# Side-chain changes in a minibinder for a DUF402 protein

Target, a DUF402 domain-containing protein from Acidobacteriota (possibly one domain of it): MSCSVSKSEMNGSLVTVHSRRYDGRLKRSWRARMVRHEGSLIVLEGVFEKEVRHALLGTIVEGTLSKEFFWTDRWYSVFRFREPWGALRNFYGNINTPVTLSEGVLSFRDLDLDVLVTPDFFYQILDEEEFEQHSSQSDYPQEYHHQALLALAELLALIKQREFPFDEKTGDLSSLNSAFASNEERNHFE

Starting minibinder, 64 residues: VPTKIERQLYALMEEIAQSPDYSEADREFIEFLDEALEEYARQRAASGMSSASGESSALSLFRR

A model of the two together, with the target as the first chain:
């Protein structure tokens, strides 16, 4: 095993993420670097290597940082996107089966419910229609439906309470001015 | 008018509240959830929230 788990380079372990449809078929795959693995919590970190356009999220510029929070015992994950210059861009909550991590592969089934959280902590529930369509099919486990609703409820409560991973002070407006270069981001054009 | 998902979340809260294992932690959870759902409803009403169909998820940003 040649993983980079020496000292804090456990933070350097490259993980392949497999997002699967509710029936197990592979849907998406990407790679990210593991930076924490504590109990059920697995935190990965990545960088968008080129600009990506998204209908809802807009333009994700090259260098955008992603921190990805997964749990082996919770039915949700949280993605935090940060601009290359340090400002919080948004959070994104995804409803999924608890992840498994084996031999450098982190895997889960996406249950098609999501929550977008803006930097001012407004939130929007997404893909309700897709969730309803899939959860009404006879091959959709009733356990998944119940767990997805419970996970969505848990996410909303975490967001409302500003609890980890939503406790990031950089997510509250201009909290970056707390360090010392508080206005450096604002100088970028505003 | 609550969305279908909002109605399902309220039904879940009722189920939890009627559980024989109902706890103080469950009660607090329900209180926070109720506050969150009330705020969400107000946000939807105030903005005339569009039926903006989200791209299926932020995961669509991660292409192979």

The binder has two helices and a C-terminal tail. Helix 1 lies against target E132, H145 and L149, and helix 2 runs from target A153 to the strand around Y123. The tail reaches a hydrophobic patch that includes target W30, F48, F79 and F81.

All structures and binding effects here are computed, not observed. Each variant is built on the incumbent, the best design so far, and compared with it.

## Variant 1: Q8K

Binder Q8, in helix 1, hydrogen-bonds to target E132 and H145 and rests against L149. If Q8K is introduced, the predicted verdict for binding is improvement.

K8 forms a salt bridge with target E132 while keeping the H145 hydrogen bond and the L149 contact. Lysine probably suits this spot because its amine complements the acid and its aliphatic stem can lie along the leucine. Q8K is carried forward.

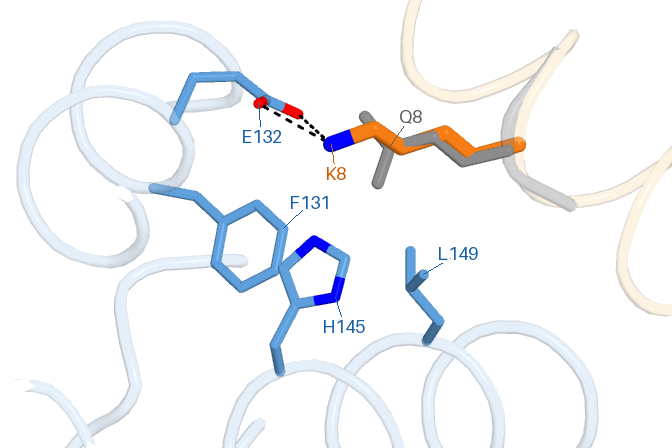
Binder Q8K with target F131, E132, H145 and L149, showing the old side chain in gray, the new one in orange and target residues in blue. The close-ups each come from a single predicted structure, whose polar contacts are dashed; the description keeps to bonds found in a majority of the models.

## Variant 2: R64Q

R64, the binder's last residue, hydrogen-bonds to the backbone of target R31. The R64Q change is predicted to leave affinity intact.

Q64 instead makes a backbone-to-backbone hydrogen bond with target S29. That bond needs no particular side chain, which may explain the tolerance. The incumbent stays.

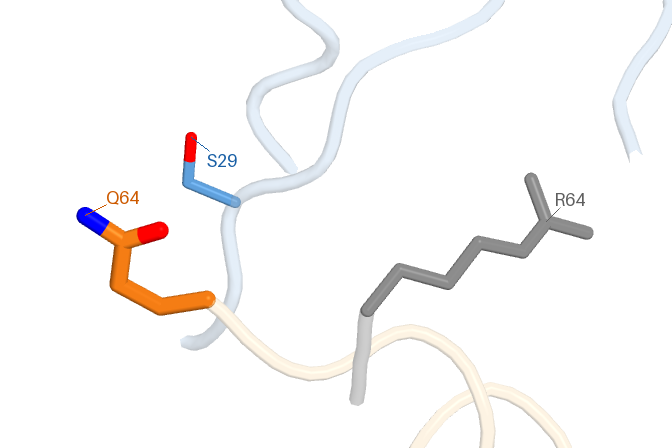
Binder R64Q near target S29, with the old binder superimposed on the new pose.

## Variant 3: Y40L and S56A

Binder Y40, in helix 2, lies along target Y123, Q124 and I125 and hydrogen-bonds to the I125 backbone. Binder S56, in the tail, grazes target D127. After both changes, the binder is expected to bind as before.

L40 keeps target Y123 and I125 but loses Q124 and the hydrogen bond, while the A56 backbone bonds to target Y92. Nonpolar contact may suffice at position 40, or gains may offset losses. Neither change is kept.

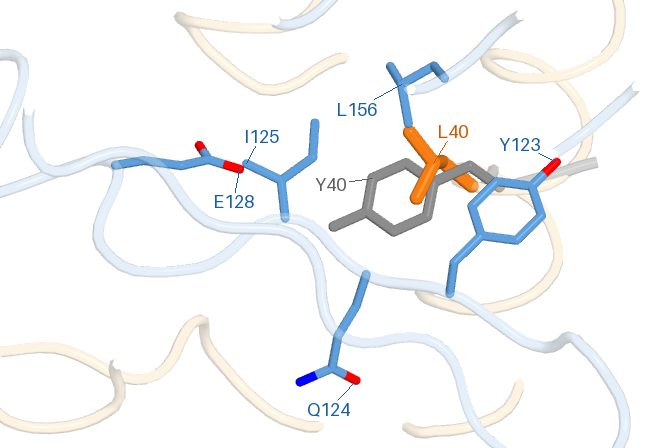
Binder Y40L with target Y123, Q124, I125, E128 and L156.

## Variant 4: S60D

Binder S60, in the tail, hydrogen-bonds to target H54. Our model estimates that S60D does not change binding.

D60 gives up that bond for a salt bridge with target R28. This looks like an even trade of polar partners, and the incumbent remains.

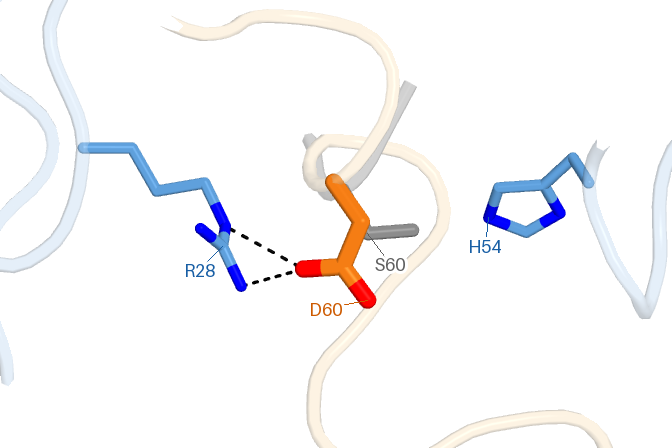
Binder S60D with target R28 and H54.

## Variant 5: L61I

Binder L61 sits among target F48, V52, H54, L57, I60 and F81. For L61I, the computed verdict is neutral for binding.

I61 touches the same residues, suggesting that this mostly hydrophobic pocket is indifferent to where the side chain branches. The incumbent keeps its leucine.

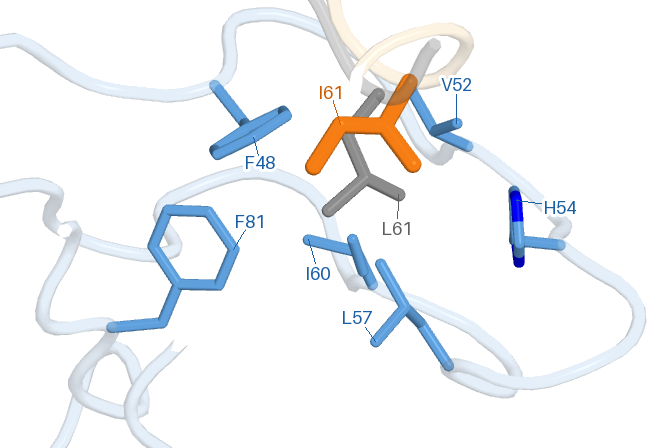
Binder L61I with target F48, V52, H54, L57, I60 and F81.

## Variant 6: E55Y and R63A

In the binder's tail, E55 only brushes target D127, and R63 lies near the like-charged target R28. If E55Y and R63A are introduced, the prediction is no change in binding.

Y55 settles against target A55 and L56, and A63 removes the charge opposition while making little contact. Both look helpful, but these peripheral positions may contribute too little to matter. The pair is dropped.

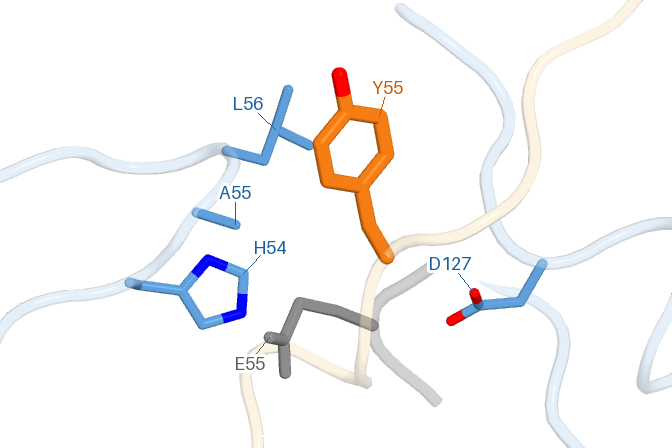
Binder E55Y with target H54, A55, L56 and D127.

## Variant 7: E55D

This variant shortens binder E55, with its marginal contact to target D127, and preserves the charge. E55D leaves predicted affinity about where it is.

D55 only skims target H54. One loosely engaged acid replaces another, consistent with a minor role for this position. The incumbent stands.

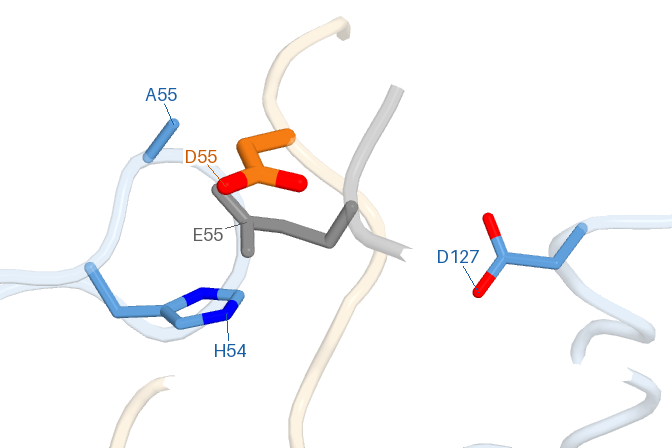
Binder E55D with target H54, A55 and D127.

## Variant 8: L33V and S60A

Binder L33, in helix 2, leans on target A153 and L156, and binder S60 has its hydrogen bond to target H54. After L33V and S60A, the binder is predicted to bind more tightly.

V33 keeps only target A153, and A60 makes faint contact with target R28 and H54. Nearby, however, binder L9 gains target L149, binder F29 gains L150, and binder F32 gains A157. A smaller residue at 33 may let the helices seat better, but neither change is tested alone, so the credit belongs to the pair. Both join Q8K in the new incumbent.

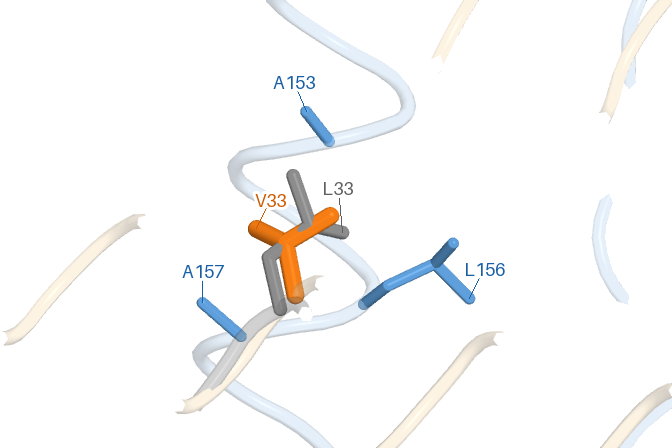
Binder L33V with target A153, L156 and A157.

## Variant 9: Q43M and R63D

Binder Q43, in helix 2, touches target F122 and hydrogen-bonds to the Y123 backbone. Binder R63 now grazes target S29. Our model finds binding essentially unchanged by Q43M and R63D.

M43 loses the hydrogen bond but lies against both target aromatics, and D63 contacts target R28. Added nonpolar contact may compensate for the lost bond. Neither change is adopted.

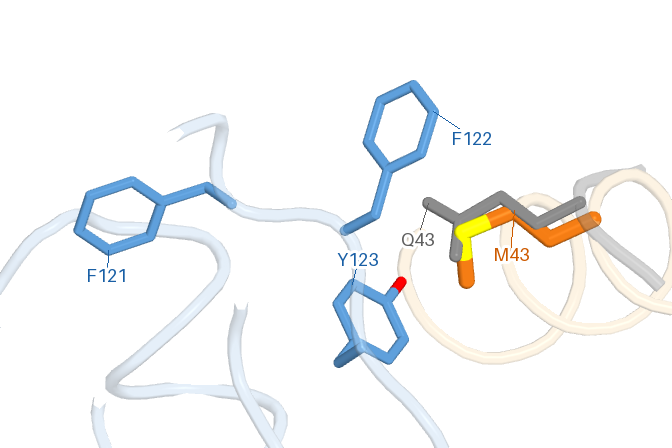
Binder Q43M with target F121, F122 and Y123.

## Variant 10: S56N and L61I

In this incumbent, binder S56 touches target L56 and hydrogen-bonds to D127 and, through its backbone, to H54. Binder L61 occupies its pocket by target F48 and F81. The modelled verdict on S56N with L61I is neutral.

N56 holds no persistent contact, while I61 again reproduces the leucine's contacts. The serine's bonds seem dispensable, perhaps because water competes for them in a flexible tail. The incumbent is retained.

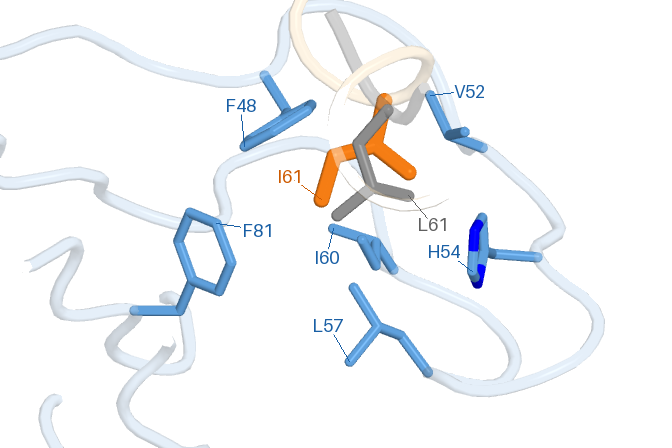
Binder L61I with target F48, V52, H54, L57, I60 and F81.

## Variant 11: Q43M and R64Q

Binder Q43 engages target F122 and the Y123 backbone, while binder R64 now only brushes target R28 and S29. With Q43M and R64Q, no change in binding is expected.

M43 again contacts target F122 and Y123, Q64 stays loosely beside S29, and binder L59 picks up target W30. Both positions appear tolerant, in line with their earlier variants. The pair is set aside.

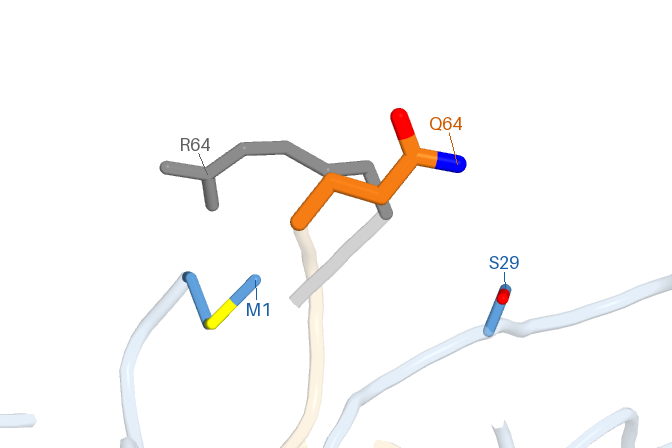
Binder R64Q with target M1 and S29.

## Variant 12: S56N and L61A

Binder S56 contacts target H54, L56 and D127, and binder L61 fills the pocket lined by target F48, V52, L57, I60 and F81. Together, S56N and L61A are predicted to preserve affinity.

N56 merely grazes target D127, and A61 hardly reaches the pocket walls. The contacts do not explain why losing so much packing is tolerated, though the rest of the interface may be enough to hold the pose. The incumbent stays.

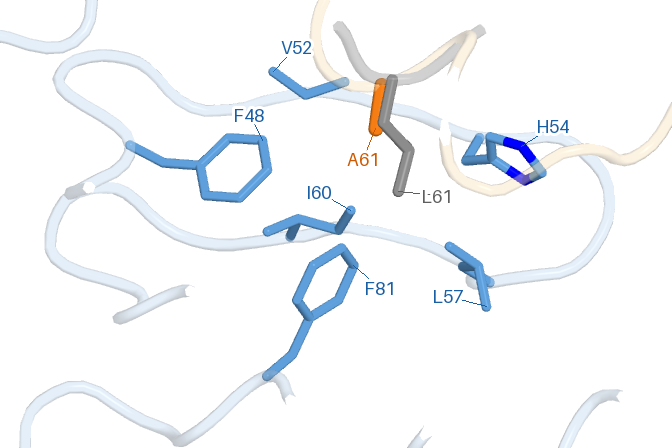
Binder L61A with target F48, V52, H54, L57, I60 and F81.

## Variant 13: K8G and A36P

Binder K8 pairs with target E132 and lies on L149. Binder A36, in helix 2, touches target L156 and makes a backbone hydrogen bond to Y123. After K8G and A36P, the binder is expected to bind far more loosely.

G8 loses the salt bridge, and P36 touches target Y123 without the hydrogen bond. Binder I5 also loses target I125 and L152, and binder F29 loses L150, despite a new salt bridge between binder E35 and target K160. Glycine is flexible and proline lacks a backbone NH, so both helices may be destabilized, although the blame cannot be divided. Both changes are discarded.

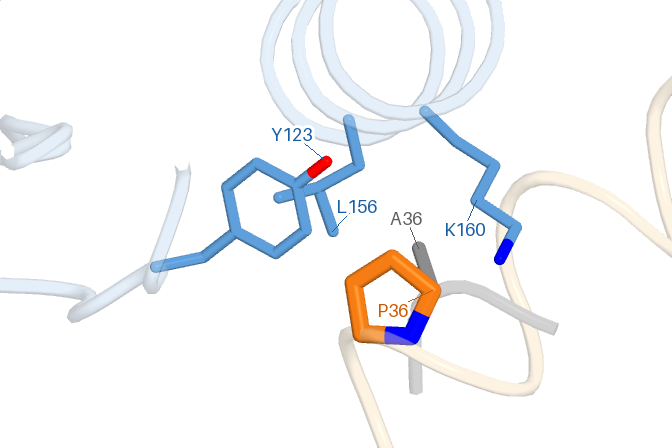
Binder A36P with target Y123, L156 and K160.

## Variant 14: L12A and A36L

Binder L12, in helix 1, covers target L149 and L150, while binder A36 sits by target Y123 and L156. Our model estimates that L12A with A36L greatly diminishes binding.

The complex cannot be placed reliably, so new contacts are unknown. Alanine at 12 may leave a hydrophobic gap, leucine at 36 may crowd the target, or both. The incumbent holds.

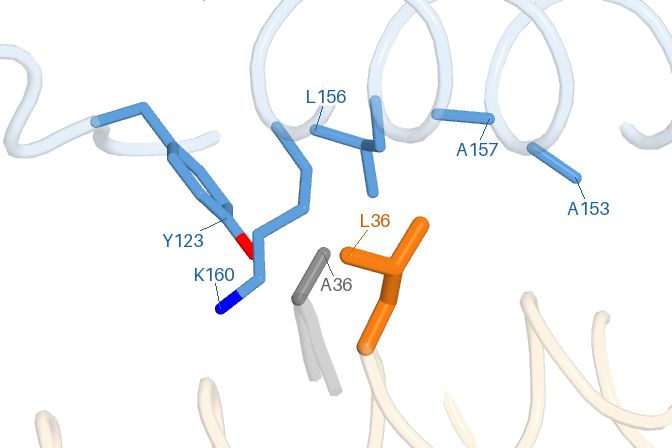
Binder A36L with target Y123, A153, L156, A157 and K160.

## Variant 15: E55S and L59F

Binder E55 now lies near the like-charged target E130, and binder L59 rests on target F79, N94 and F108. For E55S with L59F, the computed verdict is neutral for binding.

S55 removes the charge and makes only light contact. F59 keeps the leucine's partners and adds target S19, W30 and D110. However, binder S57 and A58 lose backbone hydrogen bonds to target H54 and Y92, respectively, so fitting the ring may cost as much as it gains. Neither change is kept.

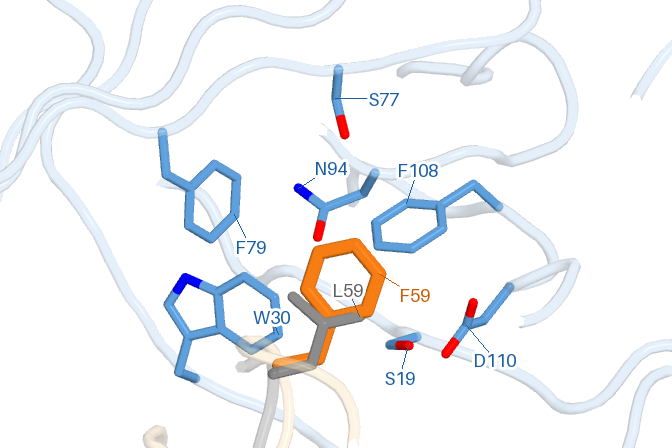
Binder L59F with target S19, W30, S77, F79, N94, F108 and D110.

## The resulting design

The best design carries Q8K, L33V and S60A. It is predicted to bind better than the start, with a confidently modelled interface.

Final sequence: VPTKIERKLYALMEEIAQSPDYSEADREFIEFVDEALEEYARQRAASGMSSASGESSALALFRR

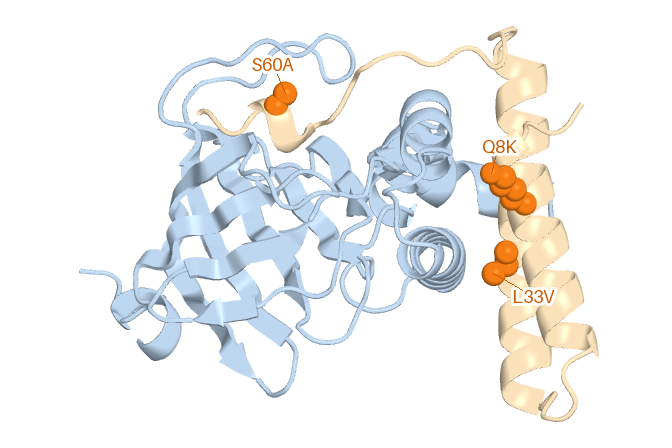
The whole final complex, with the target in pale blue, the binder in pale orange and side chains that differ from the start as orange spheres.

## What this target wants from a binder

The predictions favor a hydrophobic helical face, formed by binder I5, L9, L12, F29, F32 and V33, against the target helix from L149 to A157. At its edge, they favor lysine at binder position 8 to pair with target E132, the only improvement traced to a single change. Valine at 33 and alanine at 60 are favored as a pair.

Alanine appears to suit binder position 36, beside target Y123 and L156. Both large predicted losses replace it, though each also strips a side chain from helix 1. The cautious course is to keep K8, L12 and A36, and to avoid glycine or proline in these helices. Along the target strand from F122 to I125, binder position 40 accepts tyrosine or leucine, and 43 accepts glutamine or methionine.

In the tail, binder L59, L61 and F62 cover the target's aromatic patch, although 59 tolerates phenylalanine, 61 tolerates even alanine in the pairing tried, and 62 is untested. Extra contacts or altered charges at binder positions 55, 56, 63 and 64 bring no predicted gain, so the predictions favor preserving the fit of the helices over elaborating the tail.